# An antibody Fv against a KTSC domain protein

The target, a KTSC domain-containing protein from Alteribacter (possibly a single domain of it): MEMEFVQINDQQVKSLAYDDMNQQLHVRYQNGEYLVYYGVKKADYVALQGTADTAGFIDSKIALDYRSERMN

The starting antibody Fv: VH: EVQLLESGGGLVQPGGSLRLSCAASGFTLSDYYTSWVRQAPGKGLEWVSAIQRKSSNTYYADSVKGRFTISRDNSKNTLYLQMNSLRAEDTAVYYCVKHADYIVGSPPDDLQSWGRGTTVTVSS VL: QSVLTQPPSVSEAPGQRVTIACSGSSSNIGSALVSWYQQLPGKAPTLLIYYTNKRPSGVSDRFSGSKSGTSASLAISGLQSEDEADYYCAAYDSNVGGDVFGGGTKVTVL

Predicted structure:
């Protein structure tokens, strides 16, 4: 299954994609950085989609709970 | 300079216990995903366990679940692997690994670091 | 059995090119970045390739990595005697919840 990036209205985050099969959160930033977070539970992605502060949720929850790699 | 120094290996009988330590310097251990990787004599590399930064969520290979416990003491900047109910197949060199756990704005050269390893021998 | 599959050995004459295949699945190489490690006899492994195709500072440009689908490849051009070592591929695996490794490939310079 191929994932699609959803554009985000945020000063730091440009777009998100969630690979449900591999439980991966893909984050593209306005500054050109692209990070992947591994093992992200669907519930955390749903919570991220519902937040008013996308970058803040990533920094305070996702980045603390999940291992990441920089794709670029 | 990032350094990882493993200790606590030795000779132990089957069923015994050992606690490995990994003293970290040059970085704050709790800011990084860190892991233990082992290599049995003449064999390849095998991931054993990992601990998340900050949240302290832990992960284990099936071969060690219920017997090994990874932990971290932030005040000593030290990672531990408590190994109980040791078996002959646990005989290996054990390496401590700091991962390149990226956050926005991290330098592109923040690479993995490995220690020199500590040897565990489980033998009658 | 290792989760990632590598040939046990490859060999070539000095100056030639060898490639080392690393076969995985959609839960690892197909969705995650690939690392390669060089292990000289009696030594700890050292990082050779990260991000599938990037070299750390100090690693010769004779080493290159790539991936396609669920397979990765390490190439060594201009093969030299000091390249004799064991080489391992690795990637995060979403089913294991941690890194998985290949079984290793011994490179011999003839």
């Amino acid at each position: 299954m191929e994932m699609e990036f959803v554009q985000i209205n945020d000063q730091q985050v440009k777009s998100l994609a969630y690979d449900d099969m591999n439980q991966q959160l893909h984050v593209r930033y306005q500054n050109g950085e692209y990070l992947v977070y591994y093992g992200v539970k669907k519930a955390d992605y749903v919570a991220l989609q519902g937040t008013a502060d996308t970058a803040g949720f990533i920094d305070s929850k996702i980045a603390l709970d999940y291992r990441s790699e920089r794709m670029n | 300079e990032v350094q990882l120094l493993e200790s606590g290996g030795g000779l132990v009988q089957p069923g015994g216990s050992l606690r490995l330590s990994c003293a970290a310097s040059g970085f704050t251990l709790s800011d990084y995903y860190t892991s233990w990787v082992r290599q049995a004599p003449g064999k390849g590399l095998e991931w054993v366990s990992a601990i998340q930064r900050k949240s302290s969520n832990t992960y284990y290979a099936d071969s060690v679940k219920g017997r090994f416990t990874i932990s971290r003491d932030n005040s000593k900047n030290t990672l531990y692997l408590q190994m109980n109910s040791l078996r002959a197949e646990d005989t290996a060199v054990y390496y401590c690994v700091k991962h390149a756990d990226y956050i926005v704005g991290s330098p592109p050269d923040d690479l993995q670091s490995w220690g020199r390893g500590t040897t565990v021998t489980v033998s009658s | 059995q290792s989760v990632l599959t590598q040939p046990p050995s490859v060999s070539e004459a000095p100056g030639q090119r060898v490639t080392i295949a690393c076969s995985g699945s959609s839960s690892n190489i197909g969705s995650a970045l690939v690392s390669w490690y060089q292990q000289l006899p009696g030594k700890a492994p050292t990082l050779l390739i990260y991000y599938t195709n990037k070299r750390p500072s100090g690693v010769s440009d004779r080493f290159s990595g790539s991936k396609s689908g669920t397979s990765a490849s390490l190439a060594i051009s201009g093969l030299q005697s000091e390249d004799e070592a064991d080489y391992y591929c690795a990637a995060y695996d979403s089913n294991v919840g941690g890194d998985v490794f290949g079984g290793g490939t011994k490179v011999t310079v003839l």

## The site

The site spans a target helix carrying Ala63, Leu64 and Asp65, the loop at Tyr66 and Arg67, and the strand from Ser68 to Arg70, with Asn22, Gln24, Glu33 and Tyr38 nearby. CDR-H2 meets the helix, CDR-H3 follows the strand, and the light chain covers Asn22, Gln24 and Tyr38.

Antibody residues carry H: for the heavy chain or L: for the light, and are numbered sequentially along each chain. Unprefixed residues are the target's. All structures and binding outcomes here are computed predictions, with no affinity measurement behind them. Each variant is built on, and compared with, the working design, the best so far.

## The heavy- and light-chain flanks

The first variant, H:p.Tyr33His with H:p.Lys54Arg, is predicted to weaken binding. Histidine keeps the tyrosine's packing on Arg67 and adds Tyr66, while arginine rests on Leu64 as lysine does. Nearby, H:Gln52 leaves Tyr66 and H:Ser55 loses its hydrogen bond to the Leu64 backbone. The fit at the helix may suffer, but neither change can be singled out.

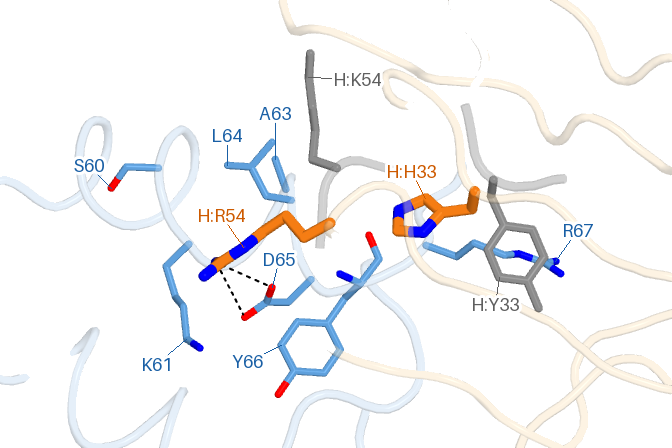
H:p.Tyr33His and H:p.Lys54Arg beside Leu64, Tyr66 and Arg67, with old side chains gray, new ones orange and target residues blue. Only one of the repeated predictions is pictured each time, with dashes for its possible hydrogen bonds; the text goes by what most predictions agree on, which may be fewer bonds.

Pairing L:p.Tyr51Phe with L:p.Tyr92Arg is predicted to weaken binding too. The new residues keep their respective partners, Arg70 and Tyr38, though the distant H:Ser55 hydrogen bond again disappears. Arginine puts a positive charge near Arg67, a possible cost that the contacts do not establish.

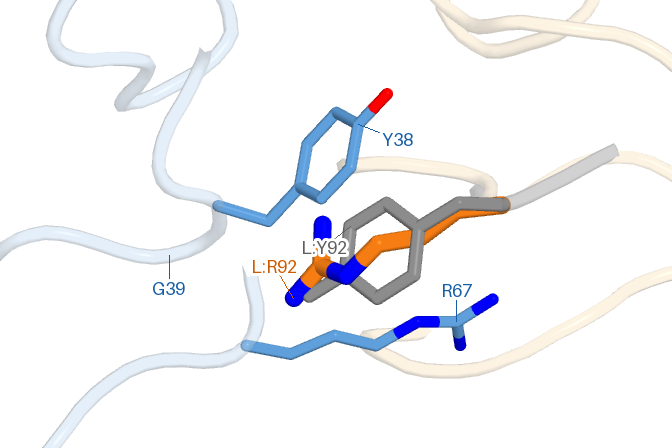
L:p.Tyr92Arg near Tyr38 and Arg67.

## CDR-H3 and CDR-L3

With H:p.Gly105Asp and L:p.Ser94Asp, predicted binding weakens sharply. In the working design, the glycine backbone hydrogen-bonds to Glu33 and the serine to Asn22. The variant has no reliable placement, so its contacts are unknown. An aspartate beside Glu33 could bring both repulsion and crowding.

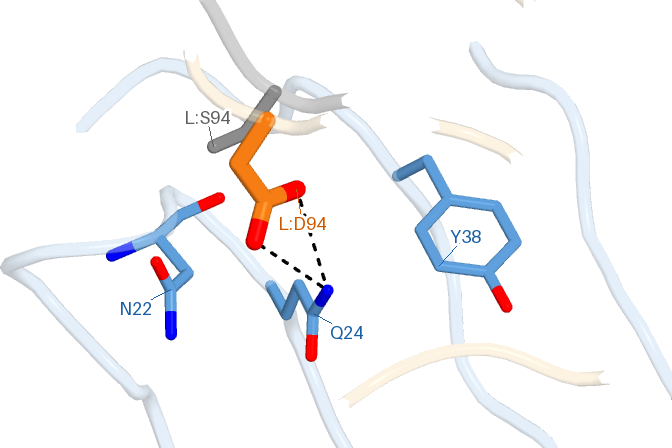
L:p.Ser94Asp near Asn22 and Gln24.

Together, H:p.His99Tyr, H:p.Tyr102Asp and H:p.Val104Ile are predicted to strengthen binding. H:Tyr99 packs on Arg67, which histidine only grazes. H:Ile104 extends valine's contacts with Tyr29 and Glu33 to Leu35. H:Asp102 gives up the tyrosine's packing on Glu69 and Arg70 and a backbone hydrogen bond to Ser68, while neighbouring H:Ile103 gains a backbone bond to Arg70. Fuller packing on either side of a smaller residue may explain the gain, and all three changes enter the working design.

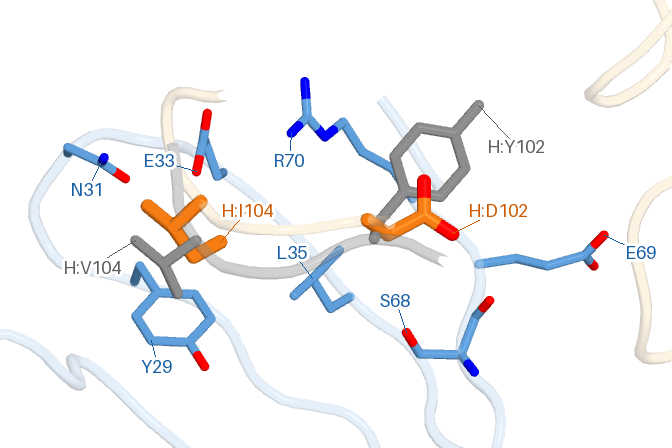
H:p.Tyr102Asp and H:p.Val104Ile among Tyr29, Glu33, Leu35, Glu69 and Arg70.

## The helix and the Asn22 edge

H:p.Ser55Lys plus L:p.Ser26Leu is predicted to weaken binding. Lysine trades serine's hydrogen bond to the Leu64 backbone for packing on Leu64 and a salt bridge with Asp65, but also approaches the positive Lys61. Repulsion may offset the new bridge. Light-chain position 26 hardly reaches Asn22 with either residue.

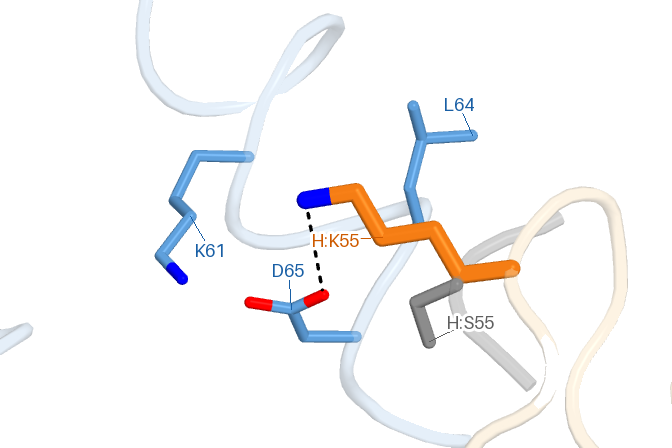
H:p.Ser55Lys beside Lys61, Leu64 and Asp65.

Combining H:p.Arg53Tyr and L:p.Ser31Thr is predicted to weaken binding greatly. Tyrosine keeps the hydrogen bond to the Ala63 backbone and adds packing there. Threonine touches Asn22 and retains one of serine's two bonds to Gln24, losing the one made through its own backbone. These modest shifts do not account for so large a drop.

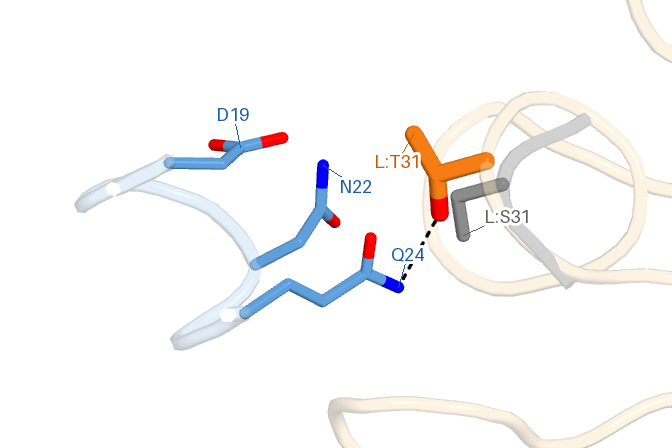
L:p.Ser31Thr near Asn22 and Gln24.

For L:p.Ser94Tyr with L:p.Asp99Ile, the prediction is much weaker binding. The serine being replaced hydrogen-bonds to Asn22, and the aspartate forms a salt bridge with Arg67. No trustworthy complex emerges. Isoleucine cannot balance the arginine's charge, and tyrosine may be too bulky beside Asn22.

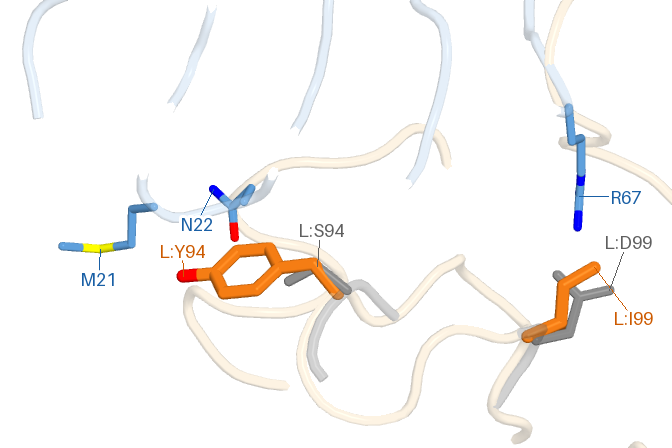
L:p.Ser94Tyr and L:p.Asp99Ile near Asn22 and Arg67, with the variant laid onto the earlier design's pose.

H:p.Gln52Asn and H:p.Ile103Thr are jointly predicted to strengthen binding. Asparagine, one methylene shorter, keeps its packing on Asp65 and its bond to that residue's backbone, but releases Tyr66. H:Arg53 now packs on Leu64 and H:Ser56 hydrogen-bonds to Asp65, while H:Ser55 loses its bond. Threonine only brushes Leu35 and Ala63, without the earlier backbone bond to Arg70. The shorter amide may let CDR-H2 settle around Asp65, though its effect is not isolated. Both changes are kept.

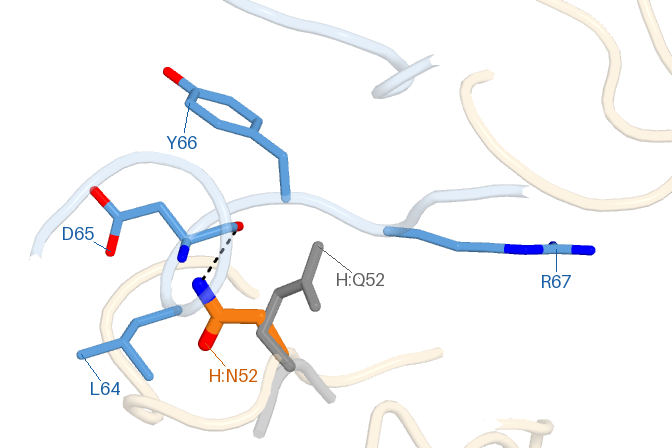
H:p.Gln52Asn beside Asp65 and Tyr66.

## Along the Ser68 to Arg70 strand

A steep loss of binding is predicted for L:p.Leu33Phe with L:p.Tyr51Phe. The leucine packs on Glu69 and Met71, with a backbone hydrogen bond to Glu69, and the tyrosine lies against Arg70. The variant's position on the target is uncertain. A rigid ring may not fit the leucine's space, although L:Phe51 has now appeared in two unfavorable variants.

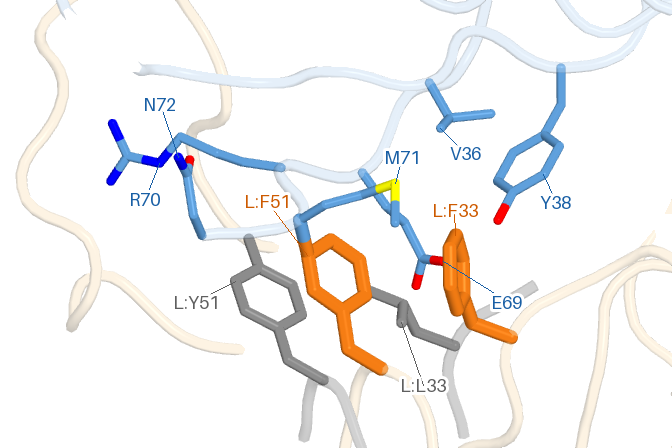
L:p.Leu33Phe and L:p.Tyr51Phe near Glu69, Arg70 and Met71.

The combination of H:p.Asp102Glu, L:p.Ser27Asp and L:p.Asp99Ser is predicted to weaken binding substantially. Where H:Asp102 now packs on Glu69 and Arg70, glutamate touches Ser68 and Glu69 and hydrogen-bonds to the Arg70 backbone. Light-chain position 27 stays at the fringe of Asn22. L:Ser99 reduces the Arg67 salt bridge to a hydrogen bond, a plausible cost given the earlier result with isoleucine there.

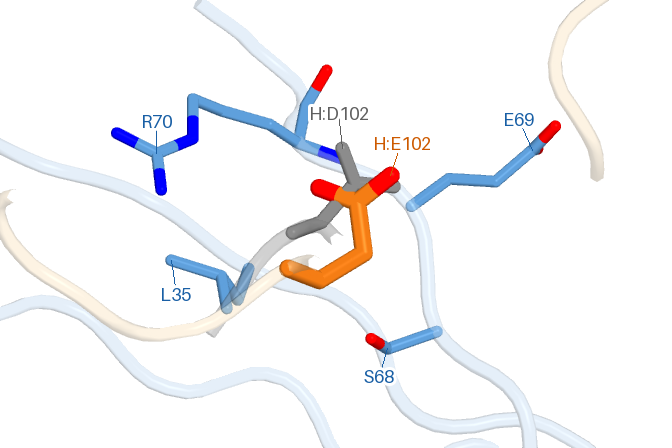
H:p.Asp102Glu beside Ser68, Glu69 and Arg70.

H:p.Asn52Gln and H:p.Asp102Tyr, both returns to starting residues, are predicted to weaken binding markedly. Tyrosine packs on the same Glu69 and Arg70 as aspartate. Glutamine spreads over Leu64 to Tyr66 and moves its hydrogen bond from the Asp65 backbone to that of Tyr66. H:Ser55 regains its bond, but H:Ser56 and H:Asn57 lose theirs to Asp65, and H:Arg53 leaves Leu64. This suggests that the network around Asp65 matters more than the glutamine's reach.

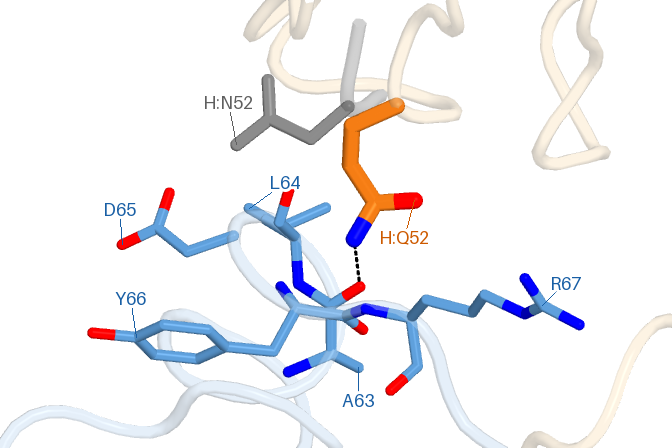
H:p.Asn52Gln beside Leu64, Asp65 and Tyr66.

Binding is predicted to weaken with H:p.Asp102Leu, L:p.Ser27Thr and L:p.Tyr92Phe. Leucine adds Ser68 to the aspartate's partners, threonine remains marginal at Asn22, and phenylalanine keeps the packing on Tyr38. No contact loss explains the result, although leucine does put a nonpolar group against a very polar strand.

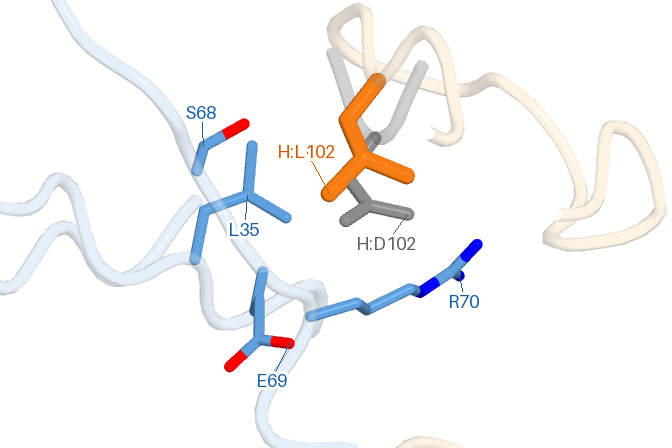
H:p.Asp102Leu beside Ser68, Glu69 and Arg70.

H:p.Asp102Tyr, this time with L:p.Ser31Thr, is predicted to weaken binding. Tyrosine adds packing on Ser68, and threonine keeps both bonds to Gln24 while touching Asn22. Contacts grow without benefit, and the cause is unclear, since both changes also occur in other unfavorable variants.

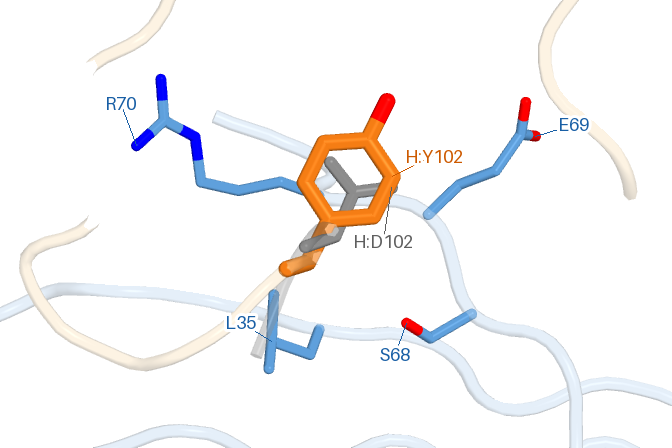
H:p.Asp102Tyr beside Ser68, Glu69 and Arg70.

## Around Asp65 and Arg67

H:p.Lys54Arg with L:p.Tyr92Ile is predicted to strengthen binding. Arginine retains the lysine's packing and backbone hydrogen bond with Leu64, and its proximity to Lys61. It adds a salt bridge with Asp65 and a hydrogen bond to the Ser60 backbone, as its broad guanidinium group allows. Isoleucine reaches Arg67 and Glu69 as well as the tyrosine's partner, Tyr38. Both join the working design. The same arginine makes neither new bond in the first variant, so its value may depend on neighbours such as H:Asn52.

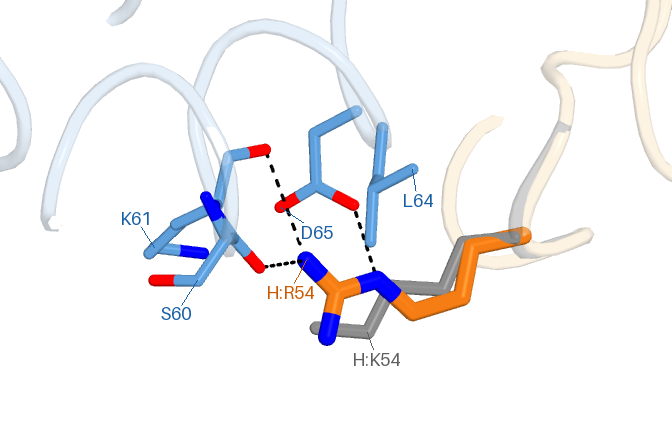
H:p.Lys54Arg beside Ser60, Lys61, Leu64 and Asp65.

Introducing H:p.Tyr33Arg and H:p.Asp102Leu is predicted to weaken binding severely. The residues they replace pack on Arg67 and Glu69, respectively, and the variant cannot be placed with confidence. Facing Arg67 with another arginine plausibly causes repulsion, while the leucine may add a cost of its own.

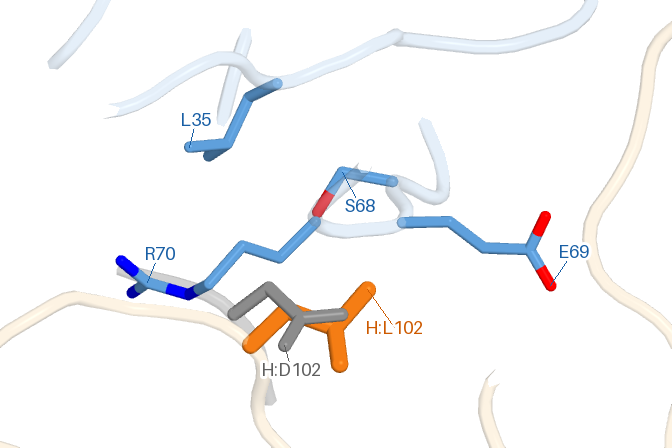
H:p.Asp102Leu near Ser68, Glu69 and Arg70, with the variant laid onto the earlier design's pose.

## The assembled interface

The best design carries H:p.Gln52Asn, H:p.Lys54Arg, H:p.His99Tyr, H:p.Tyr102Asp, H:p.Ile103Thr, H:p.Val104Ile and L:p.Tyr92Ile. It is predicted to bind far more strongly than the start, with a confidently modelled interface.

Its sequence: VH: EVQLLESGGGLVQPGGSLRLSCAASGFTLSDYYTSWVRQAPGKGLEWVSAINRRSSNTYYADSVKGRFTISRDNSKNTLYLQMNSLRAEDTAVYYCVKYADDTIGSPPDDLQSWGRGTTVTVSS VL: QSVLTQPPSVSEAPGQRVTIACSGSSSNIGSALVSWYQQLPGKAPTLLIYYTNKRPSGVSDRFSGSKSGTSASLAISGLQSEDEADYYCAAIDSNVGGDVFGGGTKVTVL

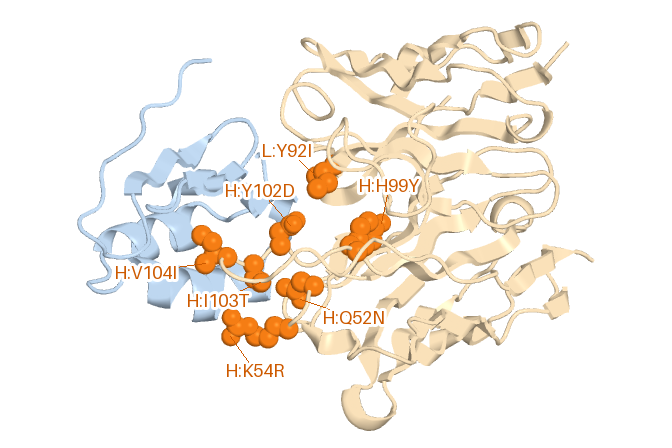
The whole final complex, with the target pale blue, the binder pale orange and side chains that differ from the start as orange spheres.

Because every variant combines changes, preferences at single positions remain inferences. At the helix, the predictions favor a polar network around Asp65: a short amide at H:Asn52, hydrogen bonds from H:Ser56 and H:Asn57, and a salt bridge from H:Arg54, with H:Arg53 holding the Ala63 backbone. At Arg67 they favor aromatic packing from H:Tyr33 and H:Tyr99 and a negative partner in L:Asp99.

Along the strand, they favor the compact H:Asp102, with H:Thr103 bonding through its backbone to Arg70 in the final model. Branched aliphatic side chains suit the neighbouring surfaces: H:Ile104 on Tyr29 and Glu33, L:Leu33 on Glu69 and Met71, and L:Ile92 on Tyr38. Small hydroxyl side chains, L:Ser31 and L:Ser94, serve Gln24 and Asn22.

The predictions discourage a positive charge facing Arg67, loss of its salt bridge, an acid in place of H:Gly105, and larger residues at heavy-chain position 102 or light-chain positions 33 and 94. Extra contacts alone are a poor guide here, as several variants gain them and are still predicted to bind more weakly.